The target is a UPF0033 domain-containing protein from a Rickettsiales bacterium, and the sequence shown may be just one domain of it. The site spans a helix, a neighbouring stretch of strands and nearby loops. The binder is a 125-residue nanobody, numbered sequentially along its chain rather than by an antibody scheme.

Target sequence: MKSFNFIGLKCHLPVLKANKILKNDQENKIFEFLCDDATAPTDFQNLAKNLNNISIEIIDKKGFYKILVKKD

Starting nanobody: EVQLVESGGGLVQPGGSLRLSCAASGFTFRIALTAWFRQAPGKEREGVSGINPLLGETYYADSVKGRFTISSDNAKNTVYLQMNSLRPEDTAVYYCARQRWYKDRWDSESLYPYWGKGTLVTVSS

A model of the two together, with the target as the first chain:
Amino acid sequence: MKSFNFIGLKCHLPVLKANKILKNDQENKIFEFLCDDATAPTDFQNLAKNLNNISIEIIDKKGFYKILVKKD
Amino acid sequence: EVQLVESGGGLVQPGGSLRLSCAASGFTFRIALTAWFRQAPGKEREGVSGINPLLGETYYADSVKGRFTISSDNAKNTVYLQMNSLRPEDTAVYYCARQRWYKDRWDSESLYPYWGKGTLVTVSS
Repeated sequence: MKSFNFIGLKCHLPVLKANKILKNDQENKIFEFLCDDATAPTDFQNLAKNLNNISIEIIDKKGFYKILVKKD
Repeated sequence: EVQLVESGGGLVQPGGSLRLSCAASGFTFRIALTAWFRQAPGKEREGVSGINPLLGETYYADSVKGRFTISSDNAKNTVYLQMNSLRPEDTAVYYCARQRWYKDRWDSESLYPYWGKGTLVTVSS
């Protein structure tokens, strides 16, 4: 599992950076993204709808989100 | 630990209404699909309705569209299924289920690791 700290990134940047990471990494199946952008949960669920090959778990940590992405 | 408890089942005449509740406990910070499934005697379990509380999307099996309405009260961690114009064919044990890993396939029971024990709905004269 790889973990990325995106706290402080706004304006949909977490999902954009995550998508690039997911496309470029052929070795890891599970990724963690720490995000405090309020749009991140919606963005990541929409990413999962669009890609069909990932699953998303979203955990609200009261101040940030822990977003887990699993490649199928 | 996540626990799902269904309530609101019972005996009702054809054309009647019932409201089912699915109360979630032991988790308040996981955002995922919740769905209702049902199993009639001698039949396979089938998807009835689902809700994505984050995206605001609702889903229905064709057999219940226009008669059933799913909703959520996030403050109470509860999902409701309002069942109107009930028919004898709606008789089943109704189960609440919840995904852990979000996938946009609301009626695939294999994507739901969390299940309630079920509540019986009987529609009979």

At the start, the binder's CDR2 loop lies against the target helix, which carries Pro41, Thr42, Gln45 and Lys49. CDR1 and CDR3 run along the target strand around Ile56 and Ile58, with CDR3 also reaching the helix.

All structures and binding effects here are inferred by computation, not observed in experiments. Each step mutates the incumbent, the best design so far, and is compared with it.

## Step 1: Binder positions 31 and 101

What follows from changing Ile31 to Leu and Trp101 to Phe? Ile31, in CDR1, packs against target Ile58 and shares a backbone hydrogen bond with it. Trp101, in CDR3, covers target Ser55, Ile56, Glu57, Leu68 and Lys70.

Result: The pair outperforms the starting design in silico and becomes the incumbent. Leu31 still meets Ile58, but its backbone bond now goes to target Gln45. Phe101 covers the same patch apart from Leu68. Binder Phe29 loses a backbone bond to target Asp60, and binder Arg30 a salt bridge to target Glu57. CDR1 may be settling into a better fit, though neither mutation can be credited alone.

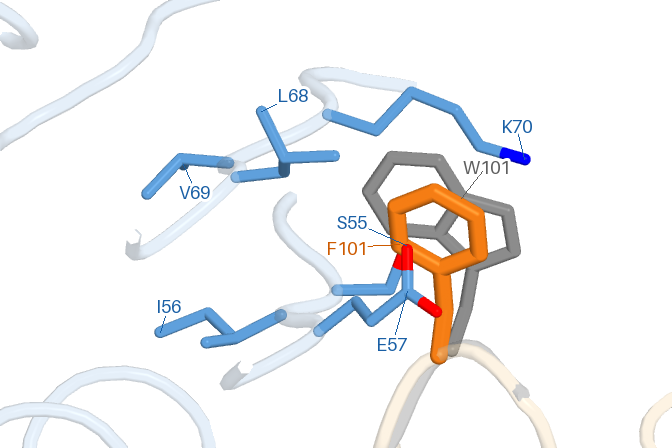
Trp101 to Phe near target Ser55, Ile56, Glu57, Leu68 and Lys70, with the old side chain gray, the new one orange and target residues blue. Dashes in these pictures mark polar contacts in a single prediction; the discussion ignores those that don't recur across predictions.

## Step 2: Binder position 28

Thr28, in CDR1, only grazes target Asp60. What does Thr28 to Arg do?

Result: It underperforms in silico by a wide margin, with no reliable binding pose. Arginine could in principle pair with aspartate, and the contacts do not explain the loss.

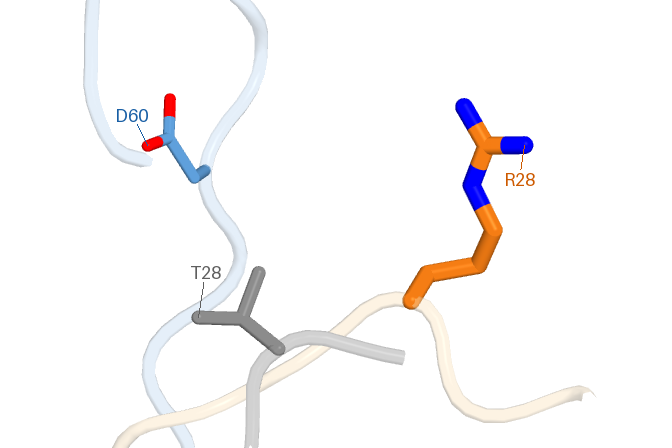
Thr28 to Arg beside target Asp60, overlaid on the earlier pose.

## Step 3: Binder position 101

The ring of Phe101 lies across target Ser55, Ile56, Glu57 and Lys70. How does Phe101 to Ala compare?

Result: The variant greatly underperforms in silico, and its placement becomes uncertain. A methyl group probably cannot cover the strand surface that a ring buries.

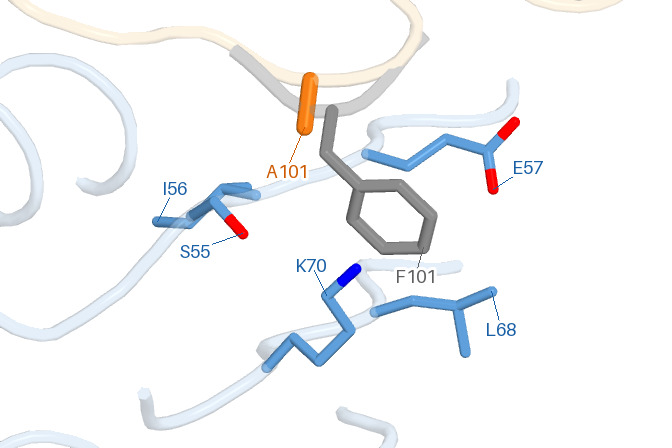
Phe101 to Ala near target Ser55, Ile56, Glu57 and Lys70, overlaid on the earlier pose.

## Step 4: Binder position 54

Leu54, in CDR2, rests against target Pro41 and Gln45. What is the effect of Leu54 to Gln?

Result: Glutamine outperforms leucine in silico and is carried forward. It keeps that packing and adds a hydrogen bond to target Thr42, so an amide seems to suit this partly polar end of the helix. Binder Arg30 also gains a salt bridge to target Asp60, and Leu31 reaches target Pro41.

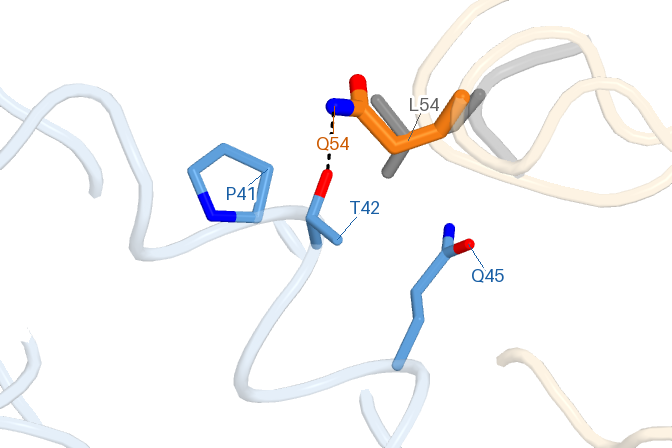
Leu54 to Gln beside target Pro41, Thr42 and Gln45.

## Step 5: Binder position 104

Asp104, in CDR3, leans on target Lys49. Does Asp104 to Pro make a difference?

Result: The variant roughly ties in silico, and the incumbent stays. Proline also leans on Lys49, although binder Lys103 loses its hydrogen bond to the backbone of target Asn52. The negative charge at 104 appears to contribute little.

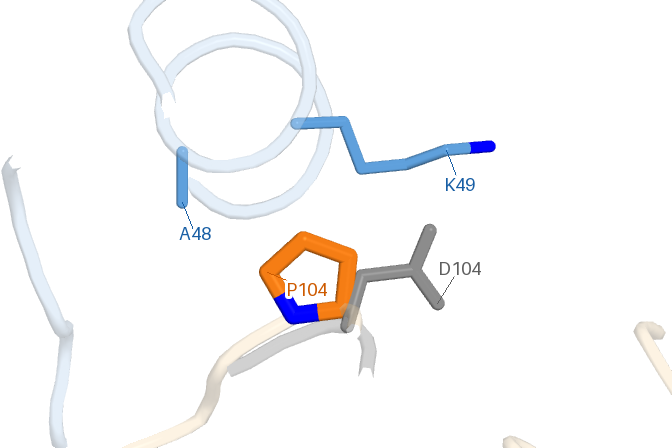
Asp104 to Pro beside target Ala48 and Lys49.

## Step 6: Binder positions 55 and 57

In CDR2, Leu55 packs against target Thr42 and Gln45, and Glu57 forms a salt bridge with target Lys49. How do Leu55 to Asn and Glu57 to Asn fare together?

Result: They underperform badly in silico, leaving no dependable pose. The helix is offered neither the hydrophobic side chain nor the countercharge it had, and either loss could be responsible.

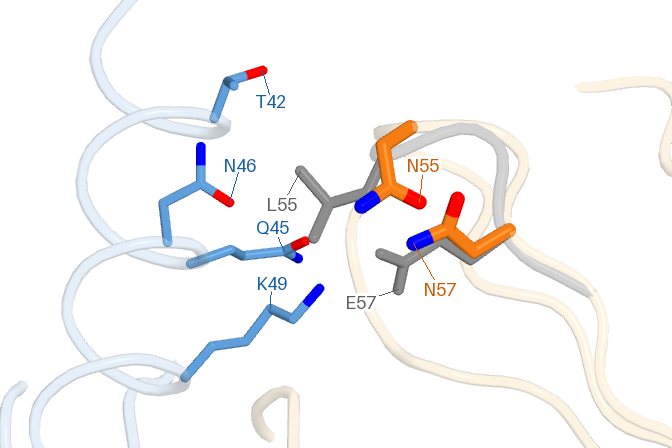
Leu55 to Asn and Glu57 to Asn near target Thr42, Gln45 and Lys49, overlaid on the earlier pose.

## Step 7: Binder position 31

Leu31 touches target Pro41 and Ile58, and its backbone bonds to Gln45. What comes of Leu31 to Asn?

Result: Asparagine underperforms heavily in silico and cannot be placed with confidence. It is close to leucine in size, which suggests that polarity is the problem between these nonpolar neighbours.

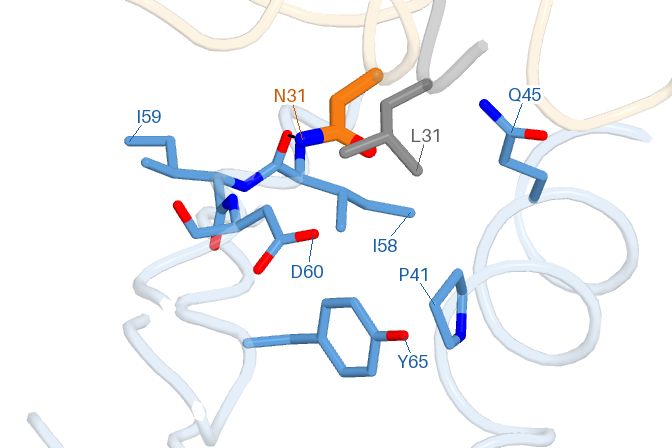
Leu31 to Asn among target Pro41, Gln45, Ile58 and Tyr65.

## Step 8: Binder position 55

Leu55 sits against Thr42 and Gln45 on the target helix. What happens with Leu55 to Phe?

Result: This mutation greatly underperforms in silico, and no convincing pose emerges. Both side chains are hydrophobic, so the likelier cause is that a larger, rigid ring fits the helix poorly.

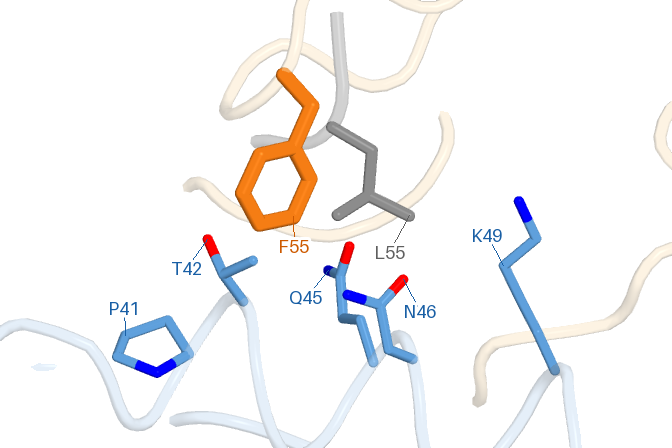
Leu55 to Phe near target Thr42, Gln45 and Asn46, overlaid on the earlier pose.

## Step 9: Binder positions 31 and 102

How does the design respond to Leu31 to Val with Tyr102 to Leu? Leu31 lies between target Pro41 and Ile58. Tyr102, in CDR3, packs against target Gln45, Ala48 and Lys49 while its backbone pairs with Ile56.

Result: In silico the pair underperforms by a large margin, without a trustworthy pose. Both replacements are hydrophobic but smaller, and either may leave a gap between helix and strand.

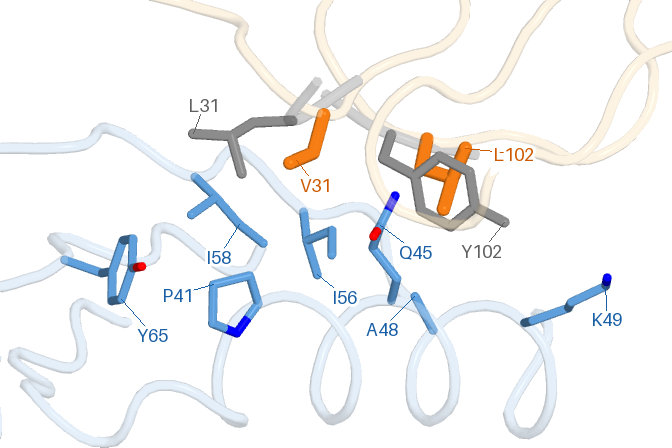
Leu31 to Val and Tyr102 to Leu near target Pro41, Gln45, Ala48, Lys49 and Ile58.

## Step 10: Binder positions 29 and 103

Phe29, in CDR1, has no lasting target contact. Lys103, in CDR3, touches target Ser55, bonds to the Asn52 backbone and forms a salt bridge with Asp72. What do Phe29 to Val and Lys103 to Arg bring?

Result: Together they outperform the incumbent in silico and replace it. Val29 likewise makes no lasting contact, and Arg103 keeps the lysine's partners. Elsewhere, Leu31 adds packing against target Asp60 and Tyr65, and binder Arg98 gains a salt bridge to target Glu57, while Phe101 does without Leu68. The benefit may come from resettled loops, and cannot be assigned to either mutation.

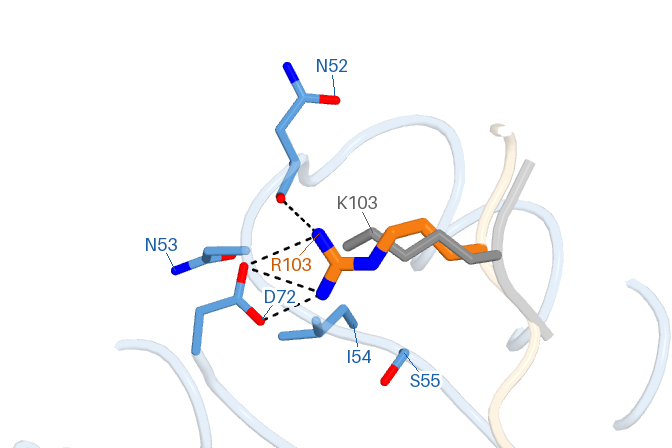
Lys103 to Arg beside target Asn52, Ser55 and Asp72.

## Step 11: Binder position 52

The binder's Asn52, in CDR2, hydrogen-bonds to target Gln45. Where does Asn52 to Leu leave the design?

Result: It is about level with the incumbent in silico and is not kept. Leucine packs against Gln45, and binder Leu55 picks up target Asn46. The added packing plausibly offsets the lost bond.

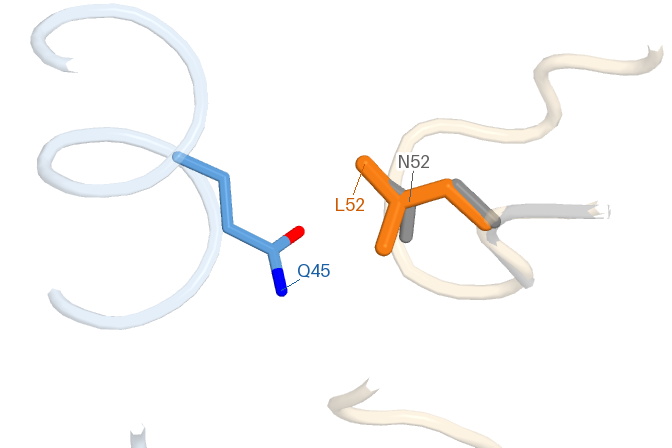
Asn52 to Leu beside target Gln45.

## Step 12: Binder positions 100 and 102

Arg100, in CDR3, lies along target Glu57 and forms a salt bridge with it. Tyr102 links the target helix to Ile56. What follows from Arg100 to Asn with Tyr102 to Phe?

Result: The combination underperforms sharply in silico. Asn100 only brushes target Ile56 and Glu57, and Phe102 hardly reaches Ala48. CDR3 seems to lose its seating, but the roles of the missing charge and the missing hydroxyl cannot be separated.

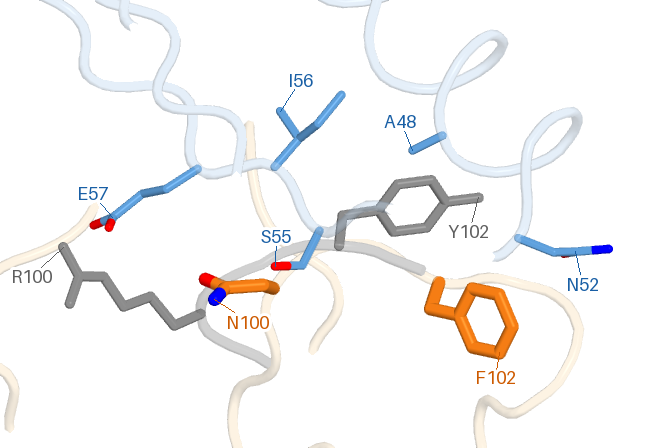
Arg100 to Asn and Tyr102 to Phe near target Ala48, Ile56 and Glu57, with the old binder overlaid on the new pose.

## Step 13: Binder positions 31 and 55

Leu31 now nestles among target Pro41, Ile58, Asp60 and Tyr65, while Leu55 meets Thr42 and Gln45. How do Leu31 to Asp and Leu55 to Phe compare?

Result: The variant greatly underperforms in silico and has no reliable pose. Burying a carboxylate near Asp60 is probably costly, but Phe55 alone produced a similar outcome in step 8, so this says little about aspartate.

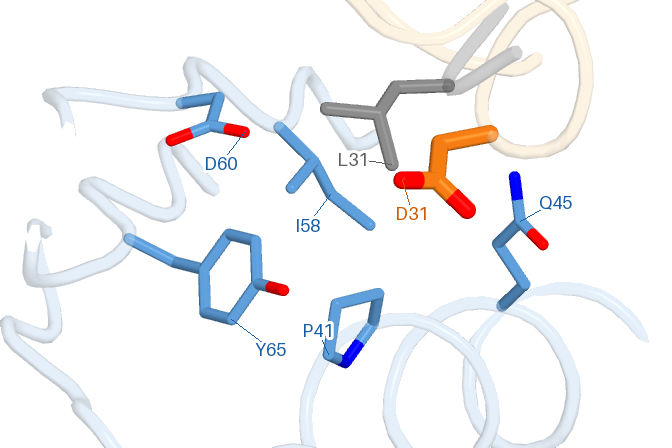
Leu31 to Asp among target Pro41, Ile58, Asp60 and Tyr65.

## Step 14: Binder position 100

Arg100 offers both packing and an opposite charge to target Glu57. What does Arg100 to Ser do?

Result: Serine underperforms in silico. It makes only glancing contact with target Ile56 and Glu57, although Phe101 picks up Leu68. Arginine's reach and charge probably both help. The larger drop in step 12 hints that Phe102 did harm there too, though Asn and Ser need not be equivalent.

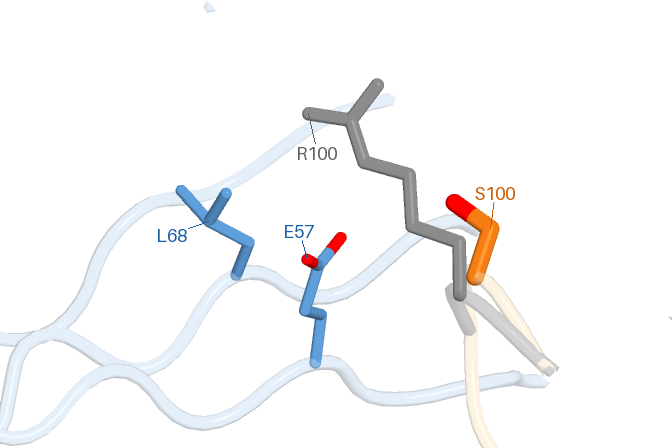
Arg100 to Ser near target Glu57 and Leu68.

## Step 15: Binder position 31

Leu31 fills the space bounded by target Pro41, Ile58, Asp60 and Tyr65. What is the effect of Leu31 to Ala?

Result: The design underperforms severely in silico, with Ala31 just skimming target Gln45. Binder Val29 now meets target Glu57, and Arg30 meets Pro41 and the Ile58 backbone, while Arg98 loses its salt bridge and Tyr102 loses target Lys49. Leucine's bulk appears to hold CDR1 in register.

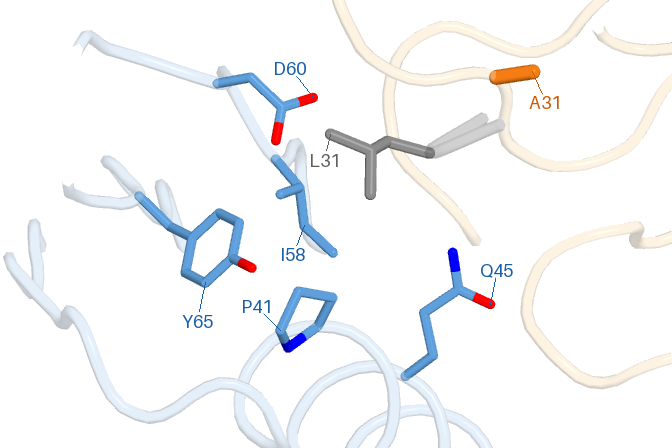
Leu31 to Ala among target Pro41, Gln45, Ile58, Asp60 and Tyr65.

## Step 16: Binder position 103

Arg103 reaches target Asp72 and the Asn52 backbone while resting on Ser55. How does Arg103 to Val fare?

Result: In silico, valine underperforms the incumbent. The Ser55 contact survives, but the salt bridge and hydrogen bond do not. This polar edge of the site seems to favor a long, positive side chain, as both lysine and arginine provide.

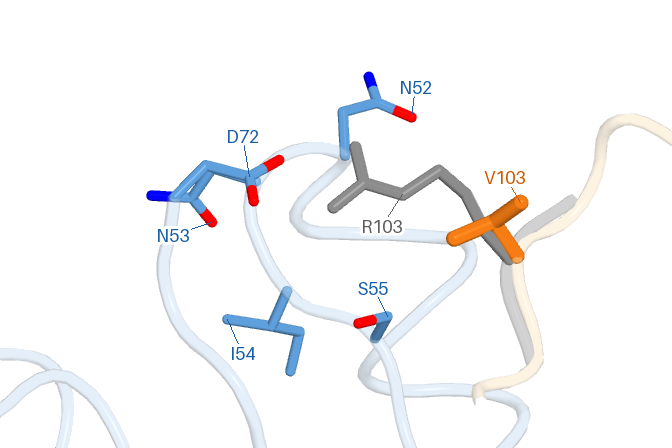
Arg103 to Val beside target Asn52, Ser55 and Asp72.

## Step 17: Binder position 102

Tyr102 sets its ring against target Gln45, Ala48 and Lys49 and its backbone against Ile56. What comes of Tyr102 to Asn?

Result: It underperforms in silico by a wide margin. The backbone bond to Ile56 remains, but the helix packing disappears. Binder Arg100 also stops packing against target Glu57, while Arg103 gains a hydrogen bond to Ser55. Backbone pairing apparently cannot make up for the missing ring.

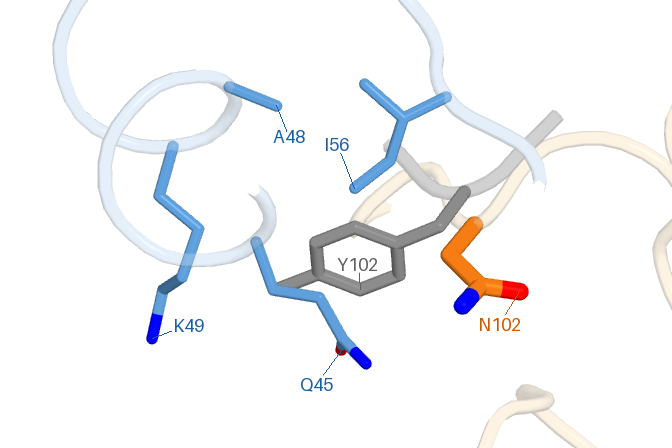
Tyr102 to Asn near target Gln45, Ala48, Lys49 and Ile56.

## Step 18: Binder positions 57 and 101

The binder's Glu57 pairs with target Lys49, and Phe101 covers target Ser55, Ile56, Glu57 and Lys70. What happens with Glu57 to Asn and Phe101 to Tyr?

Result: The pair underperforms in silico. Tyr101 keeps the phenylalanine's contacts, but Asn57 scarcely reaches Lys49, and Tyr102 loses that residue too. The broken salt bridge is the likelier cause, though a cost from the new hydroxyl is not excluded.

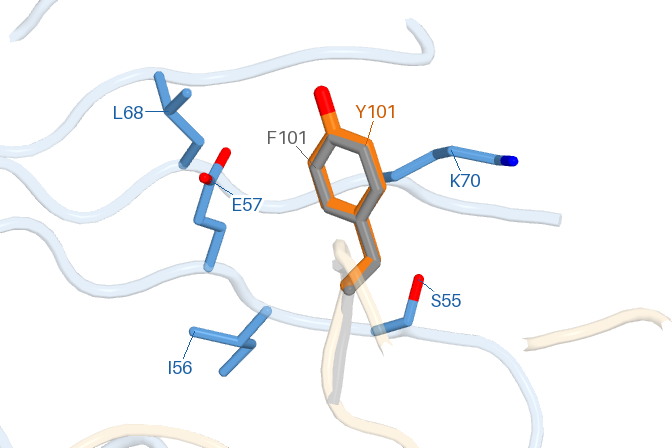
Phe101 to Tyr near target Ser55, Ile56, Glu57, Leu68 and Lys70.

## What the target favors

The best design is the one from step 10, carrying Phe29 to Val, Ile31 to Leu, Leu54 to Gln, Trp101 to Phe and Lys103 to Arg. It far outperforms the start in silico, and its interface is predicted with confidence.

Final nanobody: EVQLVESGGGLVQPGGSLRLSCAASGFTVRLALTAWFRQAPGKEREGVSGINPQLGETYYADSVKGRFTISSDNAKNTVYLQMNSLRPEDTAVYYCARQRFYRDRWDSESLYPYWGKGTLVTVSS

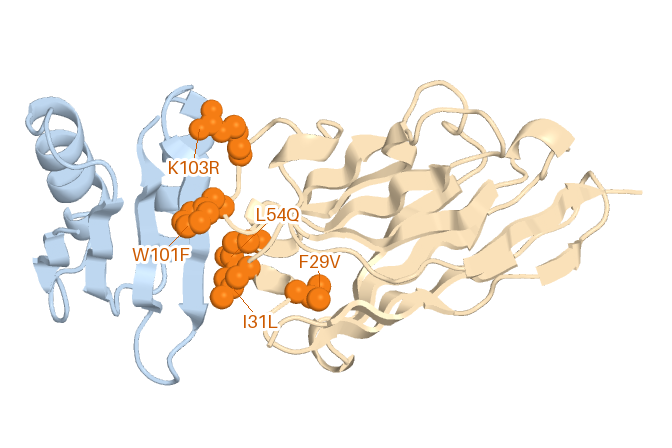
The final complex, with the target pale blue, the binder pale orange and side chains that differ from the start as orange spheres.

The predictions favor a core of well-fitted packing. Binder position 31 suits leucine, between target Pro41 and Ile58, and position 55 suits leucine against the helix. Position 101 calls for an aromatic ring over the strands, and position 102 for tyrosine, with its ring on the helix and its backbone paired to target Ile56.

Around that core, they favor polar partners: Gln54 for target Thr42, Arg100 for target Glu57, a long positive residue at 103 for target Asp72, and probably binder Glu57 for target Lys49. Binder Arg30 and Arg98 add modelled salt bridges but are untested by mutation. Positions 52 and 104 tolerate the one substitution tried at each.

The predictions argue against small or polar residues at 31, phenylalanine at 55, removing the rings at 101 or 102, and short, uncharged residues at 100 or 103. They also disfavor arginine at 28, even with a target aspartate nearby.